Researcher: The surface this binder covers is a pair of strands and a neighbouring helix on a DUF2188 domain-containing protein from Alphaproteobacteria.

The target sequence, possibly one domain of the protein, is: MSHYVLHSWDQRSAAREEIAFDSVSIAGALDKAKKVARGTKADLYENGRPVCSMELVGKTGVWLIGKPNESTED

The starting design, a 94-residue minibinder, is: SRYLMTILIQTTTLEEALEGLELAKKYAKKPTYEVGIIGFKEDEDEIEEEELESVPITEEELLNKIKELLEEVKELDDDNVYINIFISWDEEEQ

This is the structural model for those sequences.
């Protein structure tokens, strides 16, 4: 069981959304992230560590999943 | 450096699967394909693990497998069951 945080943003506003949830697997976390994301871009974190970036491509609800964005080091 | 890119298509219909595959052609560079059935329960804190199968490399073989799995999803008749299509390739970072 890992703790995930999804940071997503709405193309219509500069506001970022944070949604926290738990999952036993990263595959389940990606599925949940897809369902709860608000906007077209997101960053997924597992136990505070960046895991991947996500971008909605086209109008089909298809997500492009890639390398985590640069460090969130403070 | 190199990194793995993935397109995820999760669907219960052939129409959405085909639309996603067409879109993936814009991004993918000599991709590999994995497809399988996933089910999960949202009423619990835990999400069920998915099972994935590697499929042959050709697009024709992939399409036949997708159709086969969609028939299985239809027979299961469960709102929480989908097919997942993973399309993966390597990218170079500049």
């Amino acid at each position: 069981m890992s703790h995930y945080v999804l940071h997503s943003w709405d193309q219509r506003s500069a506001a970022r959304e944070e949604i926290a949830f738990d999952s036993v697997s990263i595959a389940g976390a990606l599925d949940k992230a897809k369902k709860v994301a608000r906007g077209t871009k997101a960053d997924l974190y597992e136990n505070g560590r960046p895991v991947c970036s996500m971008e909605l491509v086209g109008k089909t609800g298809v997500w492009l999943i890639g390398k985590p964005n640069e460090s969130t080091e403070d | 450096s190199r990194y793995l890119m993935t397109i995820l298509i999760q669907t219960t219909t052939l129409e959405e699967a085909l639309e996603g595959l067409e879109l993936a052609k814009k991004y993918a560079k000599k991709p590999t394909y994995e497809v399988g059935i996933i089910g999960f329960k949202e009423d619990e804190d835990e999400i069920e693990e998915e099972e994935l199968e590697s499929v042959p490399i050709t697009e024709e073989e992939l399409l036949n497998k997708i159709k086969e799995l969609l028939e299985e999803v239809k027979e299961l008749d469960d709102d929480n069951v989908y097919i997942n299509i993973f399309i993966s390739w390597d990218e170079e970072e500049q």

How do they meet?

Modeller: The binder's first strand pairs with the backbone of target W63 and I65, its first helix covers target V57, V62 and L64, and other residues reach the charged target helix. These structures and all the binding effects are computed from models, not measured. Each step makes substitutions in the parent, the best binder so far, and is compared with it.

Researcher: Does the Q10E+E49S variant retain less affinity than the starting design?

Modeller: No, it is predicted to hold more, and becomes the parent. On the first strand, Q10 hydrogen-bonds to target D31 and K34. E10 forms a salt bridge with target K34 and a backbone hydrogen bond with target G61, which may outweigh sitting near the like charge of target D31. On the third strand, S49 gives up a marginal contact with target S25. Neither substitution can be credited alone.

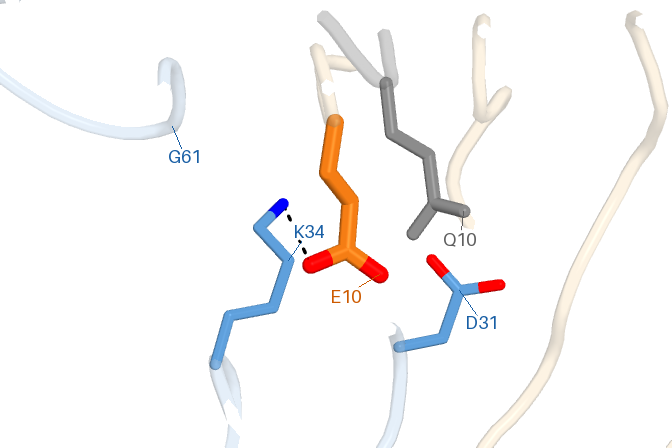
Q10E is shown with the old side chain in gray, the new one in orange, and target D31, K34 and G61 in blue. Only one of the repeated predictions is pictured each time, with dashes for its possible hydrogen bonds; the text counts only contacts that most of the models share.

Researcher: Suppose T6I+L23R is introduced. What happens to binding?

Modeller: It is expected to weaken. Binder position 6 keeps its backbone pairing and packing with target I65. In the first helix, R23 reaches target G58 and hydrogen-bonds to the backbone of target V57, but loses leucine's contact with target V62. A charge may suit that nonpolar patch poorly, though this step does not separate the substitutions.

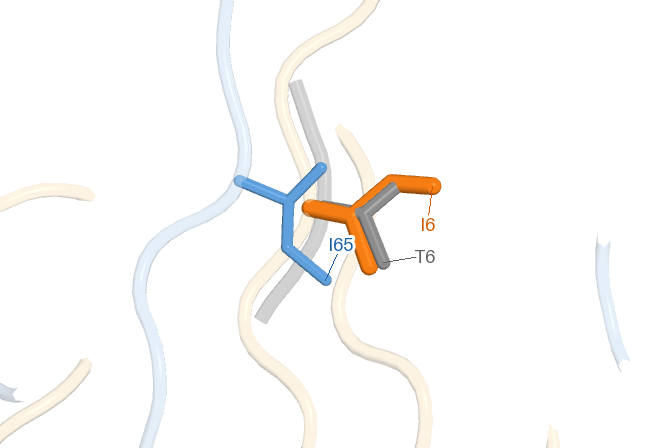
T6I is shown beside target I65.

Researcher: Is the effect of M5W+E46R on affinity positive, negative, or null?

Modeller: Negative, by prediction. On the first strand, W5 lies against target L64 and G66, as methionine does. Loop residue R46 loses a faint contact with target K32, and binder E93 loses its salt bridge to target K67. Tryptophan's bulk or the charge reversal could be responsible.

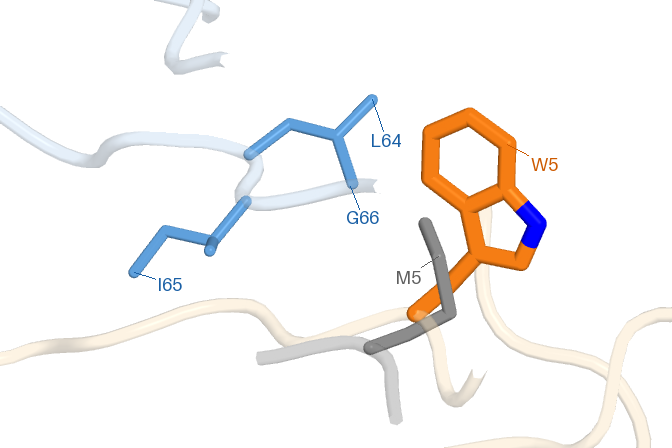
M5W is shown with target L64, I65 and G66.

Researcher: Claim: the L23F variant is a better binder than the parent. Agree or disagree?

Modeller: Disagree; it is modelled to bind worse. Leucine touches target V57 and V62, while phenylalanine keeps only the former. The flat, larger ring probably fits this patch less well.

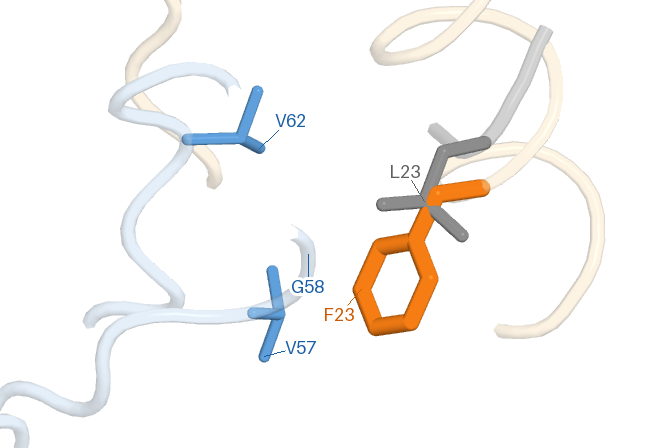
L23F is shown with target V57, G58 and V62.

Researcher: Would one anticipate the I7N variant to bind less well than the parent?

Modeller: Yes, weaker binding is anticipated. I7, on the first strand, rests against target L64, which the polar asparagine only grazes. The binder shifts, and its Y3 and M5 leave their original partners. This suggests that a nonpolar side chain here helps seat the strand.

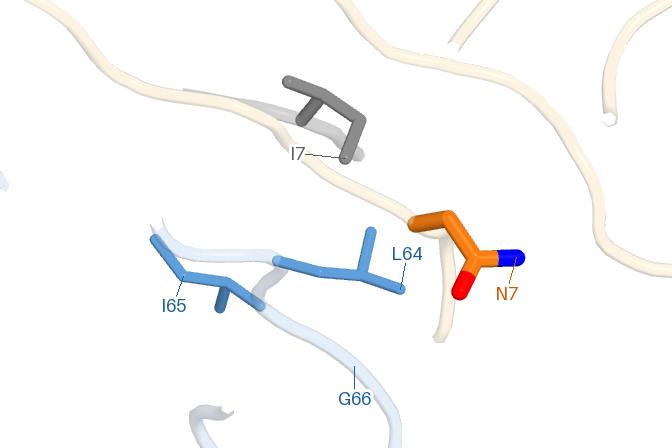
I7N is shown with target L64, I65 and G66, with the old binder laid onto the new pose.

Researcher: Does the W89F variant retain less affinity than the parent?

Modeller: Yes, it is predicted to retain less. Either ring at this fourth-strand position meets target L64, but the salt bridge from binder E93 to target K67 disappears. The larger ring may support that end of the interface better.

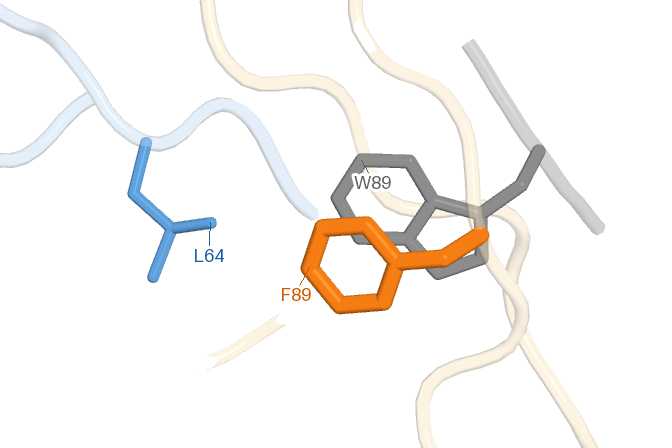
W89F is shown beside target L64.

Researcher: Suppose M5F+F40H is introduced. What happens?

Modeller: Binding is expected to weaken. F5 keeps methionine's contact with target G66 but loses target L64. On the second strand, H40 still meets target D31 and K35. The lost nonpolar contact is a possible cause, but either substitution could contribute.

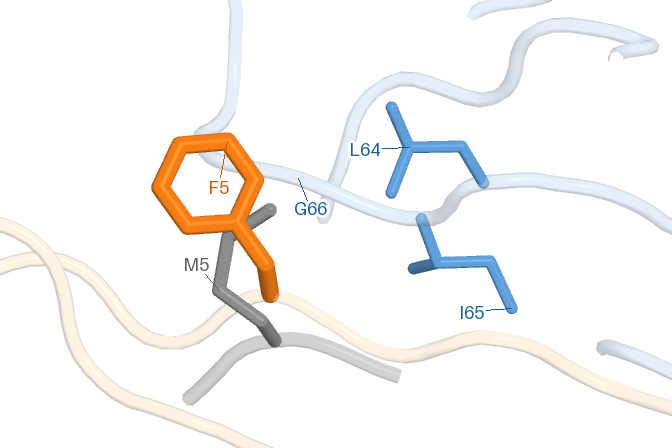
M5F is shown with target L64, I65 and G66.

Researcher: Is the effect of I7L+I9N positive, negative, or null?

Modeller: Strongly negative, by prediction. These first-strand isoleucines contact target L64 and V62 respectively, and the variant cannot be placed on the target reliably. Reshaping one side chain while making the other polar plausibly disrupts the strand's hydrophobic face.

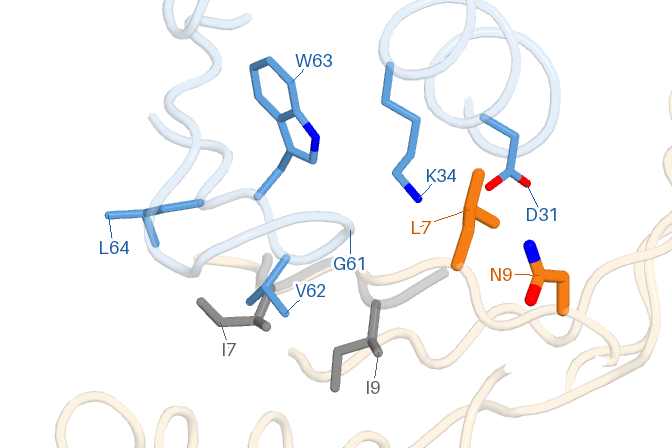
I7L+I9N is shown laid onto the parent's pose, with target residues including V62, W63 and L64.

Researcher: Claim: the I9Y variant binds better than the parent. Agree or disagree?

Modeller: Agree, it is modelled to bind better, and becomes the parent. Tyrosine keeps isoleucine's contact with target V62, and binder D45 gains a backbone hydrogen bond to target K32. The ring may cover the valine more fully, though the contacts do not establish that.

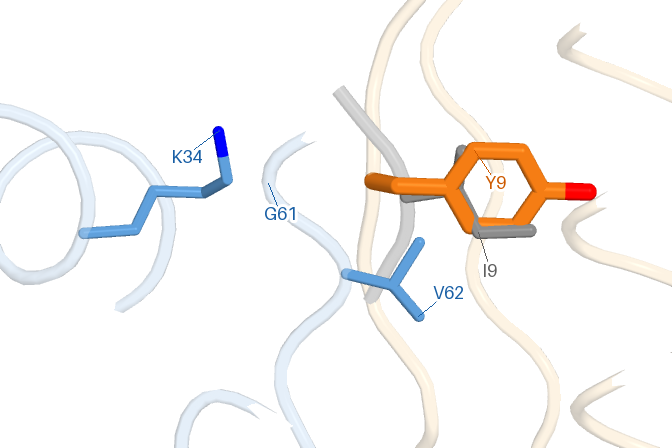
I9Y is shown with target K34, G61 and V62.

Researcher: Would one anticipate the L4M variant to bind less well?

Modeller: No, comparable binding is anticipated, and the parent stays. Both side chains at this first-strand position only brush target I65 and G66, so exchanging them probably matters little to the interface.

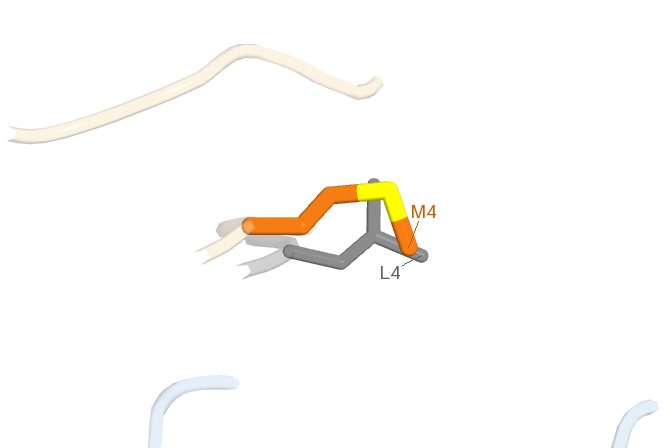
L4M is shown with no target residue close enough to draw.

Researcher: Does the variant with T6I alone retain less affinity than the parent?

Modeller: No, it is predicted to hold more, and is carried forward. The backbone pairing and packing with target I65 persist, and binder L8 now meets that residue too. Isoleucine keeps threonine's strand-favoring branched shape while offering a fully nonpolar surface, which likely suits this partner. That also points to L23R as the liability in the earlier pair, although the parent differs.

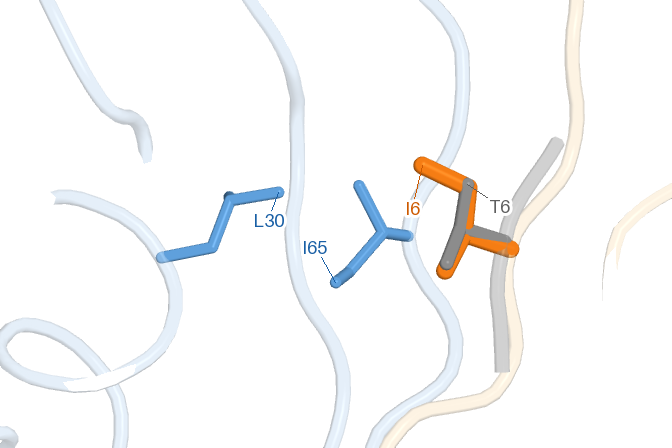
T6I is shown with target L30 and I65.

Researcher: Suppose Y27M is introduced. What happens to binding?

Modeller: It is expected to weaken greatly. From the first helix, Y27 spans target V57 and L64; with methionine, no dependable bound arrangement emerges. A thin, flexible chain may be unable to replace the broad ring.

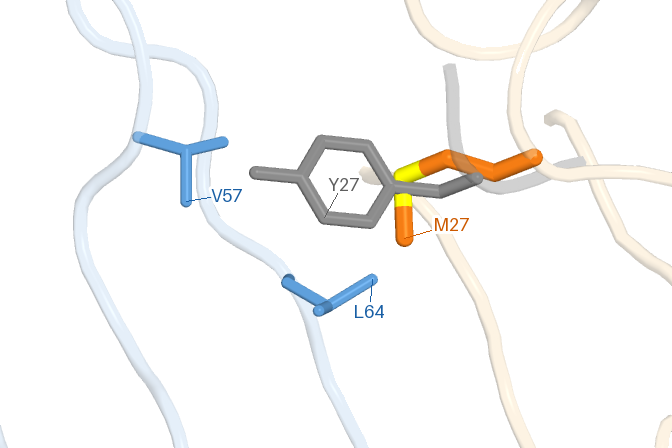
Y27M is shown with target V57 and L64.

Researcher: Is the effect of N84T positive, negative, or null?

Modeller: The computed effect is negative. N84, on the fourth strand, hydrogen-bonds to target D31, which threonine scarcely reaches. Its hydroxyl probably sits too close to the backbone to stand in for the amide.

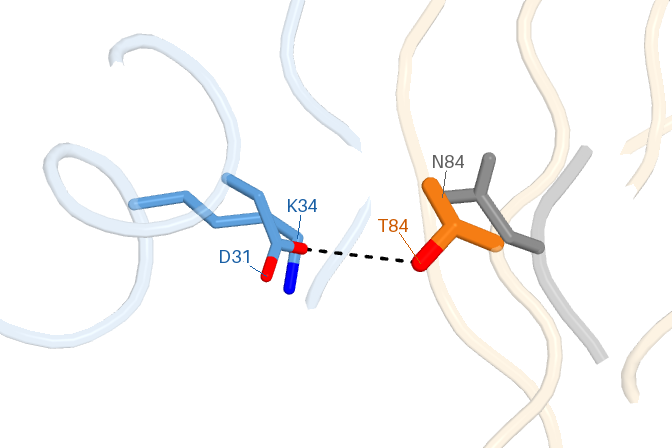
N84T is shown with target D31 and K34.

Researcher: Claim: the M5L variant is a better binder than the parent. Agree or disagree?

Modeller: Disagree; it is modelled to bind far worse. Methionine lies across target L64 and G66, whereas the leucine variant has no trustworthy placement. Together with the aromatic variants, this suggests that a slender, unbranched chain fits here best.

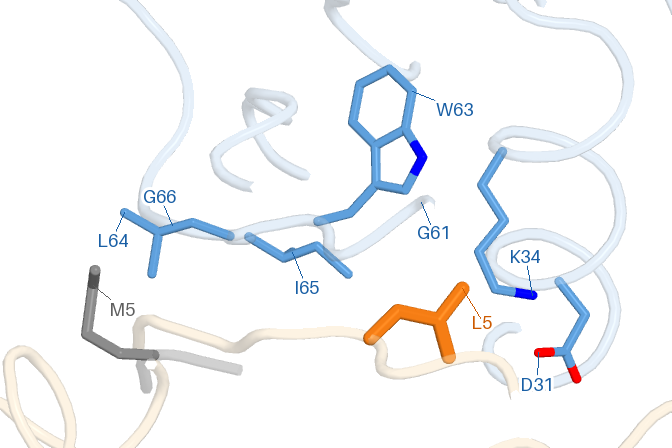
M5L is shown laid onto the parent's pose, with target residues including L64, I65 and G66.

Researcher: Would one anticipate the E10R variant to bind less well?

Modeller: Yes, much weaker binding is anticipated. E10 forms a salt bridge with target K34, and with arginine the binding mode becomes uncertain. Although target D31 is nearby, repulsion from the target helix's lysines may dominate.

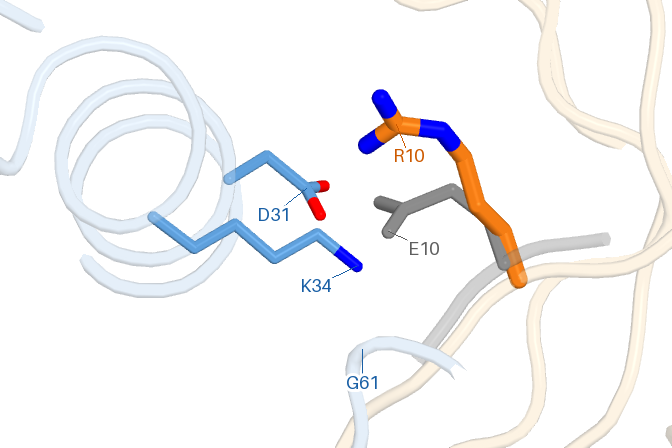
E10R is shown with target D31, K34 and G61.

Researcher: Does the L23H variant retain less affinity than the parent?

Modeller: Yes, far less is predicted. Leucine covers target V57 and V62, while the histidine variant settles into no convincing complex. A polar ring is presumably a poor partner for these valines.

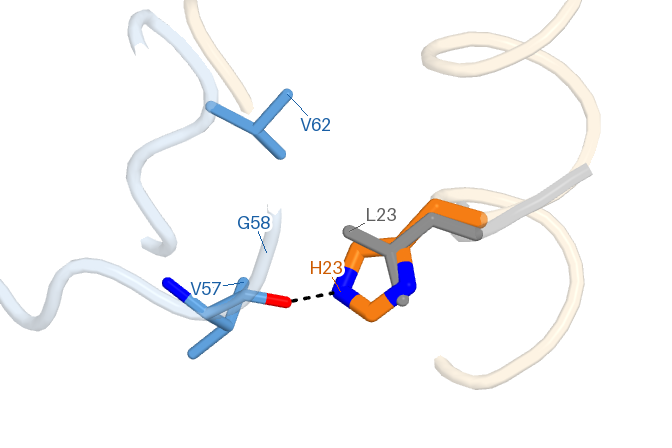
L23H is shown with target V57, G58 and V62.

Researcher: Suppose L23I+S88I is introduced. What happens?

Modeller: Binding is expected to improve, and this becomes the parent. I23 gives up target V57 but keeps target V62, the contact that arginine and phenylalanine lose. Position 88, on the binder's fourth strand, has no lasting target contact before or after. Binder Y82 gains contacts with target D31 and K35, and binder N84 a hydrogen bond to target K34, while binder I38 and F40 leave target D31. I88 might stabilize its strand, but the credit cannot be divided.

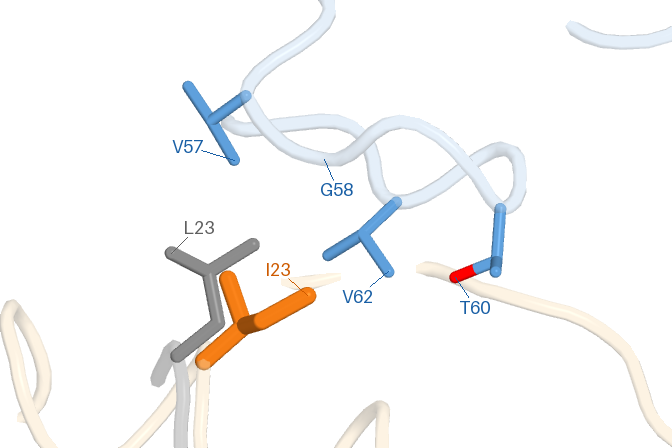
L23I is shown with target V57, G58, T60 and V62.

Researcher: Is the effect of Y9I+I38V positive, negative, or null?

Modeller: The computed effect is strongly negative. Binder position 9 still meets target V62, and position 38, on the second strand, still skims target D31. However, binder I7 loses target V62 and binder L8 loses target L30. This fits the earlier preference for tyrosine, though I38V may share the blame.

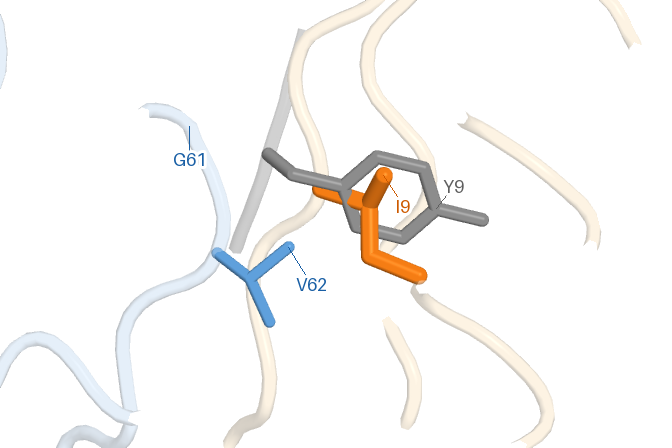
Y9I is shown with target G61 and V62.

Researcher: Claim: the D90Y variant binds better than the parent. Agree or disagree?

Modeller: Disagree; it is modelled to bind far worse. Neither residue at this fourth-strand position touches the target consistently, so the contacts do not explain the result.

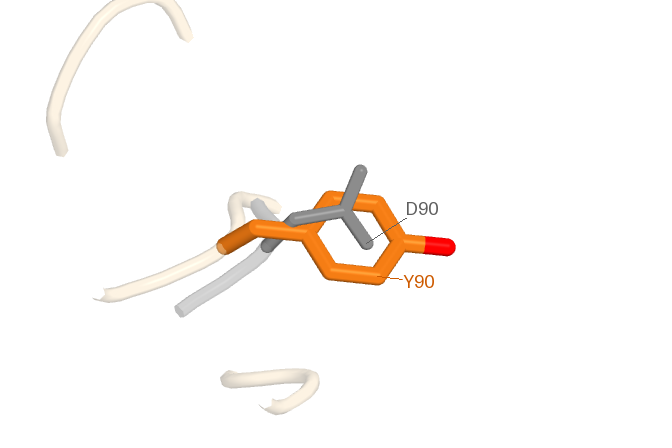
D90Y is shown with no target residue close enough to draw.

Researcher: Which design is best overall?

Modeller: The one carrying T6I+I9Y+Q10E+L23I+E49S+S88I. It is predicted to bind far better than the start, with a confidently modelled interface.

Its sequence is: SRYLMIILYETTTLEEALEGLEIAKKYAKKPTYEVGIIGFKEDEDEIESEELESVPITEEELLNKIKELLEEVKELDDDNVYINIFIIWDEEEQ

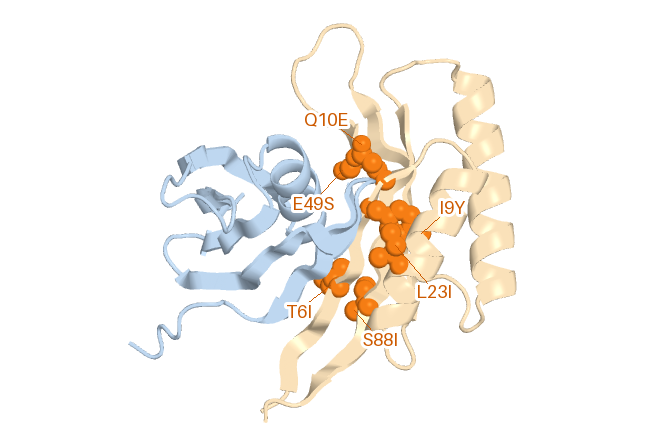
The final complex is shown with the target in pale blue, the binder in pale orange, and side chains that differ from the start as orange spheres.

Researcher: What does this target want from a binder?

Modeller: The predictions favor a strand that pairs with the backbone of target W63 and I65 and carries well-fitted hydrophobic side chains: flexible M5, branched I6, I7 and L8, and aromatic Y9. Around it, they favor an aliphatic residue at binder position 23 against target V62, and the broad rings of binder Y27 and W89 against target L64. Toward the target helix, they favor acidic binder E10 for target K34 and K35, with binder Y82 and N84 reaching far enough to hydrogen-bond to target D31.

They argue against polar residues on the strand's hydrophobic face, rings or charge at binder position 23, a positive charge at 10, and replacing binder M5, Y27, N84 or W89, even with something similar. Tyrosine at binder position 90 is also disfavored, despite lying outside the interface.